Target, an ACT domain-containing protein from Clostridia (possibly just one domain of it): MAIKQLTVFIQNKKGSVASVTEILSKNNVNLRALSIAETQDFGILRIVVNDNQTAEKVLTENGYLIKNIDIVGVKIGDEPGQLTSALNVLDYAGINVEYLYAFMARTEKHAYVVLRVEENEEAECVLTNAGFKLITQADVDKL

Starting binder, a 113-residue nanobody: DVQLVESGGGLVQPGGSLRLSCAASESIFRNDPMAWYRQGPGEQRELVAVITDGGKTLYADSVKGRFTISRDNAKNMVYLLMSNLRPEDTAVYYCNREYIEPWGQGTQVTVSS

The two are predicted to dock like this:
């Protein structure tokens, strides 16, 4: 049920993000979502792509330090309060969201977000019981 | 309550060595990459070194060849061996995973003549 995120550790940020995206593009890998945590001299790039296996391979071959992890994806309606409702459901269940970010692409009137939590299966269960739709890796590949 | 505890800092002369330790709770340590960051006066935190759960490492250019990061997964410990210290290495040093809350109190390293 979980989707894959690549975490890429980036030193010397001048041109580093562009280089990562260029490598992905040259290998026909589409970037679906990204987030960066950064300071002056480094970045931690979090990405979701349509071909996680190829992305992992090519970035590793180009000398990037990476980690592939499982992360929760959820479909959010575009009405006010939809994201808040999902976060409140998790909070009520005692599930901490360590970070989140959104997909770049949208379909109709919906957005997709990814959530980092400690226990993916617990969060997935809570969200589905509250009526939210989860995103599969097949969904990510088709977006 | 506090899930990351840094220690081992102190005052050292240029060219000296220190070994920092980080005790992390099991919920933080798991399969995550662990890293050392540092923050000098009036500066933002910067990445110093990272180590994956499988032992692969990355170093900031400013410390490459002088610092060594290591981890003991059985003890939930991360270490930073600092050699040939310079005044510009003066900072509060923090361990963390992928730049995610919570942060520890840090440990002060001061390199002065």
């Amino acid at each position: 049920m979980a989707i894959k995120q690549l975490t890429v550790f980036i030193q010397n940020k001048k041109g580093s993000v562009a280089s990562v995206t260029e490598i992905l593009s040259k290998n026909n890998v589409n970037l679906r979502a990204l987030s960066i945590a950064e300071t002056q001299d480094f970045g931690i790039l979090r990405i979701v792509v349509n071909d996680n296996q190829t992305a992992e391979k090519v970035l590793t071959e180009n000398g990037y330090l990476i980690k592939n992890i499982d992360i929760v994806g959820v479909k959010i309606g575009d009405e006010p309060g939809q994201l808040t409702s999902a976060l409140n459901v998790l909070d009520y269940a005692g599930i901490n969201v360590e970070y989140l970010y959104a997909f770049m692409a949208r379909t109709e009137k919906h957005a997709y977000v990814v959530l980092r939590v400690e226990e993916n299966e617990e969060a997935e269960c809570v969200l589905t019981n509250a009526g939210f739709k989860l995103i599969t890796q097949a969904d990510v590949d088709k977006l | 309550d506090v899930q990351l505890v840094e220690s081992g800092g102190g005052l050292v002369q240029p060219g000296g060595s220190l070994r920092l330790s980080c005790a992390a709770s099991e919920s933080i340590f798991r399969n995550d990459p662990m890293a050392w960051y540092r923050q000098g006066p009036g500066e933002q935190r910067e990445l110093v070194a990272v180590i994956t759960d499988g032992g692969k490492t990355l170093y900031a250019d400013s410390v490459k060849g002088r610092f060594t990061i290591s981890r003991d997964n059985a003890k939930n410990m991360v270490y930073l061996l600092m050699s040939n210290l310079r005044p510009e290495d003066t900072a509060v040093y923090y361990c963390n995973r992928e730049y995610i809350e919570p942060w520890g109190q840090g440990t002060q390293v001061t390199v002065s003549s």

The site lies mostly on the target's beta strands. F9, F42, I44 and L65 offer hydrophobic surface, while R46, K67, E98 and R116 supply charges. Both chains start with an E98 and a Y99, so watch whose is whose. Numbering is sequential along each chain, with no antibody scheme. All structures and binding effects here are computed, and none are measured.

Introduced into the binder's CDR3, Y99P gives a predicted affinity that is badly compromised. The tyrosine rests against target A37, T39 and F42, whereas the proline design cannot be placed reliably. Proline removes both a large side chain and a backbone NH, so lost packing or a distorted loop could be responsible.

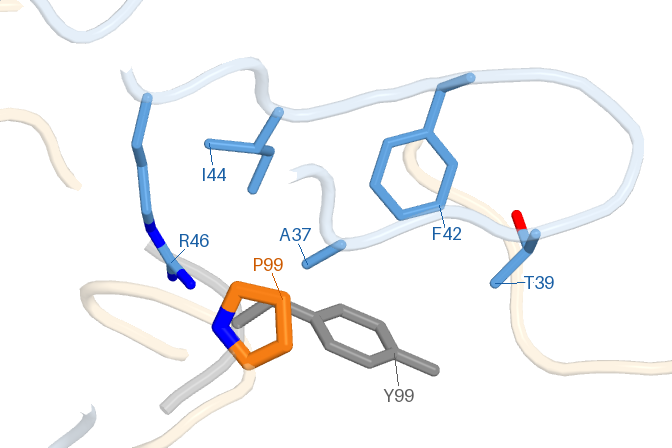
Y99P laid onto the earlier pose, with the old side chain gray, the new one orange and target A37, T39, F42, I44 and R46 blue. Dashes in these pictures mark polar contacts in a single prediction; the discussion ignores those that don't recur across predictions.

Once N31L+P33M+Y59A is in the sequence, affinity is expected to be lower. In CDR1, L31 finds no steady partner, while M33 keeps proline's contacts with target F9 and K67 and adds T7 and I66. In CDR2, A59 retains the backbone hydrogen bond to target Q11. However, binder L58 leaves target F9 and binder E98 loses its hydrogen bond to target T7, so the methionine may be crowding its neighbours.

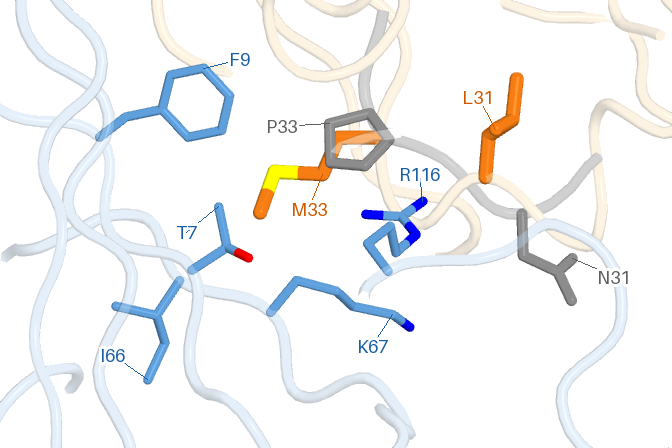
P33M and N31L with target T7, F9, I66, K67 and R116.

Swapping in P33S+L58W+I100L is predicted to leave the nanobody a weaker binder. Each position sheds a target partner: K67 for S33, F9 for W58 and E98 for L100. The backbone hydrogen bond from binder Y59 to target Q11 also goes. This design alone cannot say which loss matters.

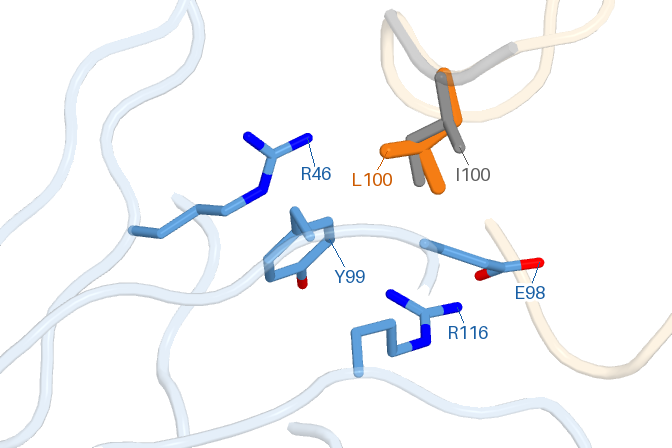
I100L with target R46, E98, Y99 and R116.

L58K in CDR2: probable impairment of modelled binding. Leucine covers target F9, Q11 and L65. Lysine keeps only L65 and adds a hydrogen bond to the backbone of target G63, while framework Y37 comes off target F42. The new polar contact apparently does not repay the lost packing.

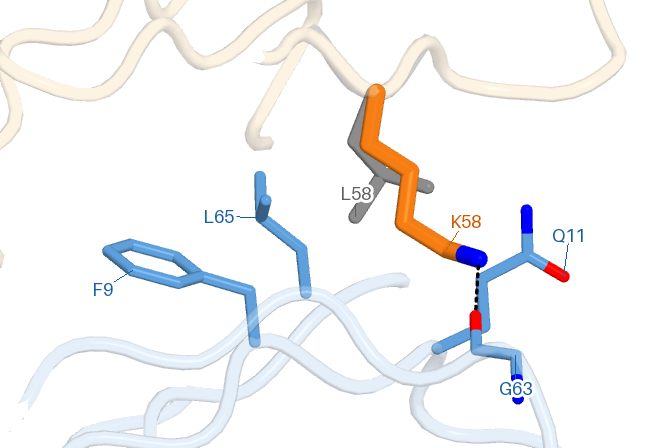
L58K with target F9, Q11, G63 and L65.

Introduced into CDR2, K56N gives a computed affinity that is roughly conserved. Lysine and asparagine both just graze target L65, so there seems little to lose. The starting sequence remains the best design so far.

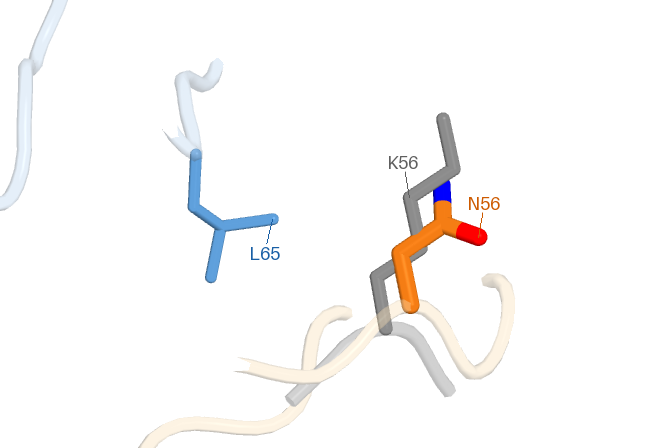
K56N with target L65.

With V50T+Y59F+I100F in the sequence, predicted affinity is much lower. No dependable binding arrangement emerges, so the old contacts are the only guide. Binder V50 sits on target F9 and L65, where a threonine hydroxyl may be costly to bury. Phenylalanine might also fit poorly where I100 meets target E98 and Y99.

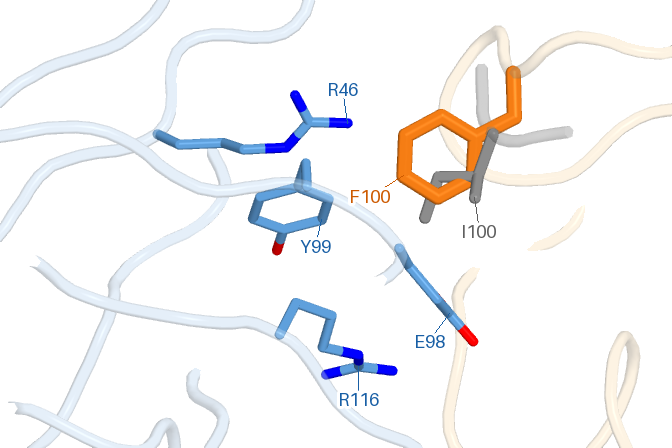
I100F with target R46, E98, Y99 and R116.

Swapping in S27Q+L58R+E98T is expected to weaken binding. Q27 in CDR1 gains a hydrogen bond to target E118, and R58, like the earlier lysine, reaches the target's G63 backbone but leaves F9 and Q11. In CDR3, T98 hydrogen-bonds to target R46 but gives up glutamate's salt bridge to R116. Those losses plausibly outweigh the gains.

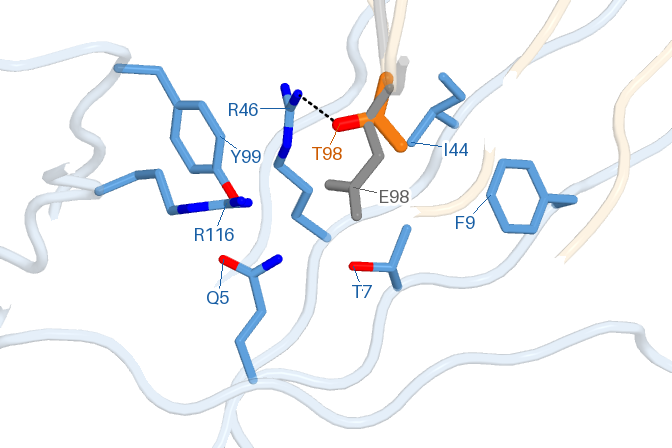
E98T with target T7, F9, I44, R46 and R116.

R30W+R97W+Y99F: probable severe impairment, going by the prediction. The nanobody no longer settles convincingly on the target. Its R30 and R97 originally form salt bridges with target E119 and E98 respectively, which tryptophan cannot do. The effect of removing the hydroxyl from binder Y99 cannot be separated out.

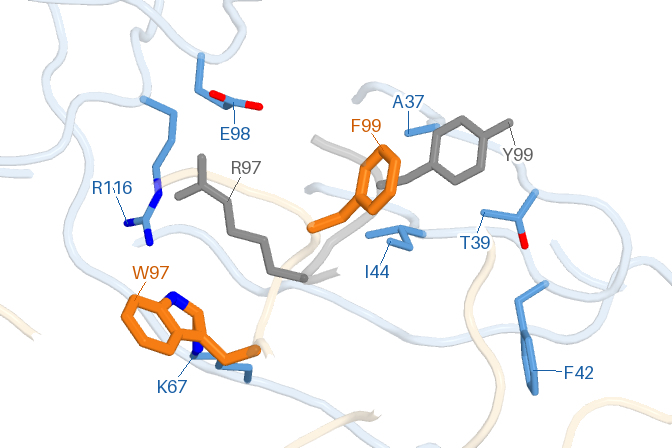
Y99F and R97W with target A37, T39, F42, E98 and R116.

Introduced together, S27Y+L58V+Y59L gives a reduced predicted affinity. Y27 hydrogen-bonds to target E98, and L59 preserves the backbone bond to target Q11. The shorter V58 holds target L65 but no longer reaches F9 or Q11, again suggesting that leucine suits this spot.

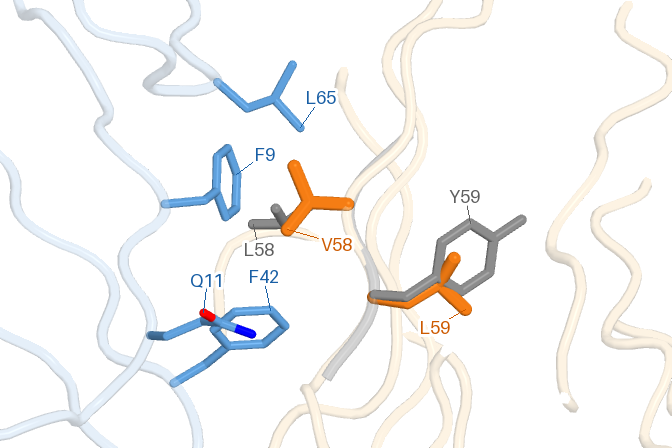
L58V and Y59L with target F9, Q11, F42 and L65.

Once I100L alone is in the sequence, predicted affinity is much higher, making this the best design so far. The contacts do not explain it: this CDR3 leucine stays against target Y99 but leaves target E98, and binder E98 loses touch with target T7. Moving the branch away from the backbone might relieve strain. The earlier setback with P33S+L58W+I100L therefore probably involves one or both of the other mutations. I100L is carried forward.

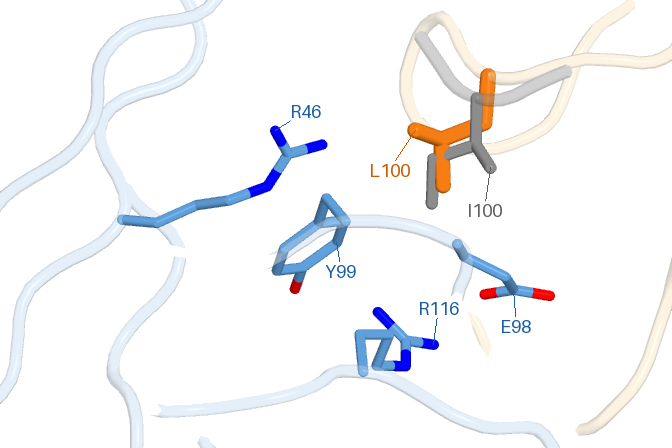
I100L with target R46, E98, Y99 and R116.

Swapping R30S+P33G+R97Q into that background is predicted to leave a far weaker binder. In the best design so far, R30 and R97 both pair with target E98, and P33 lies against target F9 and K67. The variant has no trustworthy placement, perhaps because it removes both charges while glycine loosens CDR1.

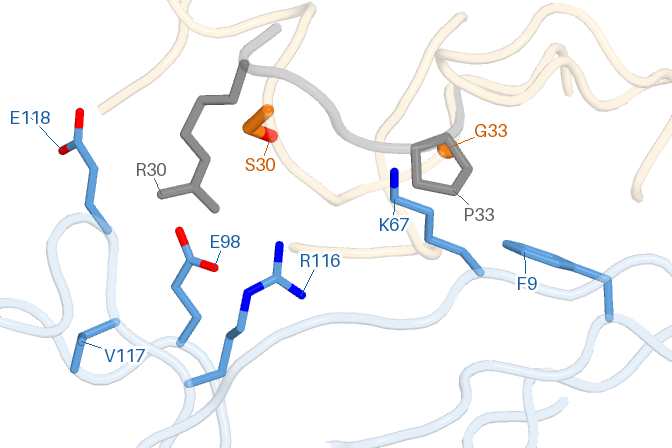
R30S and P33G laid onto the earlier pose, with target F9, K67, E98, R116 and E118.

R30K+K56R+Y99N: probably a large loss of modelled affinity. R56 gains packing against target L65 and a hydrogen bond to the Y64 backbone. But K30 holds no lasting contact despite keeping the charge, and N99 only skims the target around T39, giving up tyrosine's hold on F42. A small amide looks like poor cover for that largely nonpolar patch.

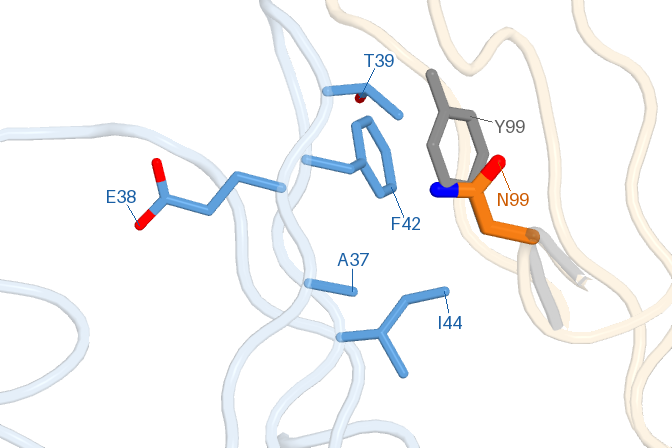
Y99N with target A37, E38, T39, F42 and I44.

Introduced into the binder, S27L+R30G+E98S gives a sharply reduced computed affinity. The complex is too uncertain to read new contacts from. A likely cause is the removal of salt bridges from two loops at once: binder R30 to target E98, and binder E98 to target R46 and R116.

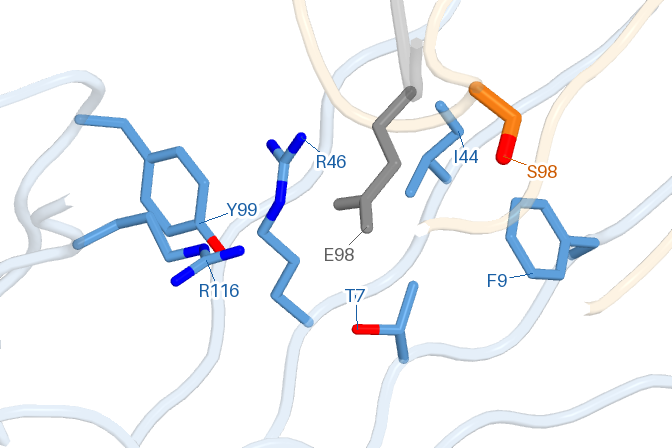
E98S with target T7, F9, I44, R46, Y99 and R116.

Once D32W+P33A+T52I is added, affinity is expected to be higher. W32 trades aspartate's salt bridge with target R116 for packing across target E98, Y99 and R116, a reasonable setting for an indole, which often lies against arginine. A33 keeps target F9 but drops K67, and I52 in CDR2 touches target F9 as well as L65. Broader packing may explain the gain, though no mutation is tested alone. All three join I100L in the best design so far.

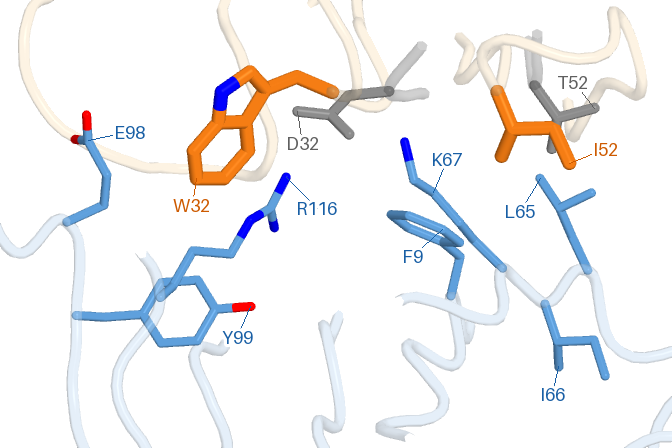
D32W and T52I with target F9, L65, E98, Y99 and R116.

Swapping in G54E+K56R+Y99L is predicted to make a stronger binder, and all three are kept. Binder Y99 by now rests only on target T39, whereas leucine nestles among A37, E38, T39, F42 and I44. R56 lies on target L65 and hydrogen-bonds to the I66 backbone, while nearby binder E54 has no regular partner. The gains seem to outweigh losses such as the salt bridge from binder D53 to target K67.

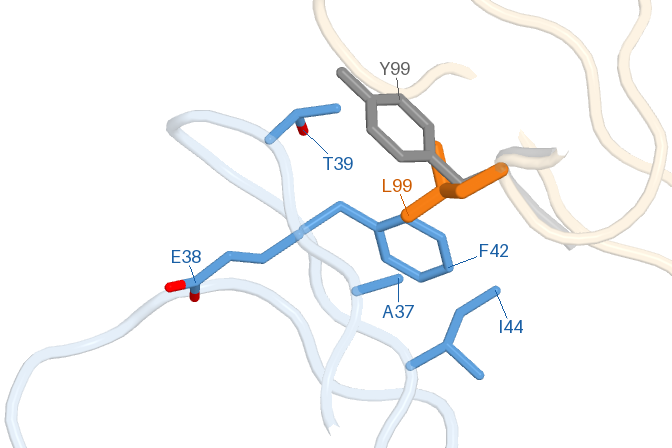
Y99L with target A37, E38, T39, F42 and I44.

I28K+N31Y+L99I: probable impairment of predicted binding. K28 gains a salt bridge to target E119, but Y31 loses asparagine's hydrogen bond to target E118, and neighbouring binder W32 lets go of target Y99 and E118. I99 exchanges target T39 for G43. Either a disturbed CDR1 or a poorer fit at 99 could account for it.

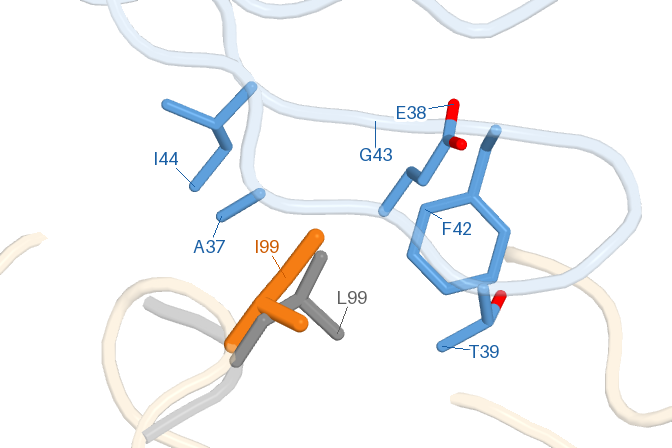
L99I with target A37, E38, T39, F42, G43 and I44.

The best design overall carries D32W+P33A+T52I+G54E+K56R+Y99L+I100L. It has a confidently modelled interface and is predicted to bind far better than the start.

Its sequence: DVQLVESGGGLVQPGGSLRLSCAASESIFRNWAMAWYRQGPGEQRELVAVIIDEGRTLYADSVKGRFTISRDNAKNMVYLLMSNLRPEDTAVYYCNRELLEPWGQGTQVTVSS

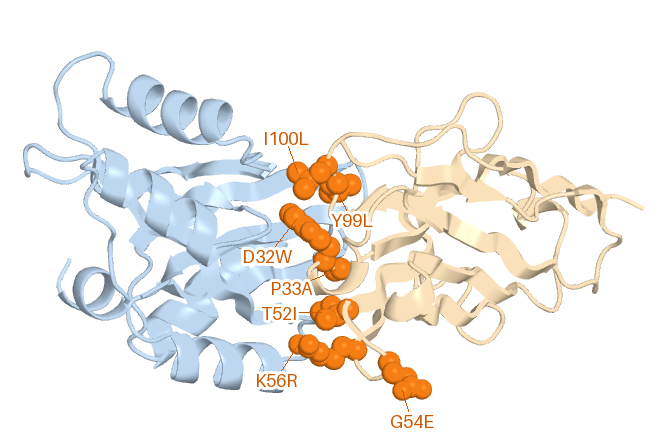
The whole final complex, with the target pale blue, the binder pale orange and side chains that differ from the start as orange spheres.

For this target, the predictions favor aliphatic side chains over the hydrophobic surface. Binder V50 and I52 cover target F9 and L65, L58 meets target Q11 and L65, and L99 joins framework Y37 and L47 around target F42. Leucine at binder 100, against target Y99, is the only gain traced to a single mutation. Tryptophan at 32, against target R116, and arginine at 56, by target L65, are favored as parts of combinations.

The predictions also favor keeping the complementary charges of CDR3, with binder R97 facing target E98 and binder E98 facing target K67 and R116. Every design that replaces either one, or binder R30, fares worse, though always with other mutations present. They argue against proline at binder 99 and lysine at 58, and more tentatively against other replacements of L58 or small polar residues at 50 and 99. An extra hydrogen bond is generally not predicted to pay for lost packing or a lost salt bridge.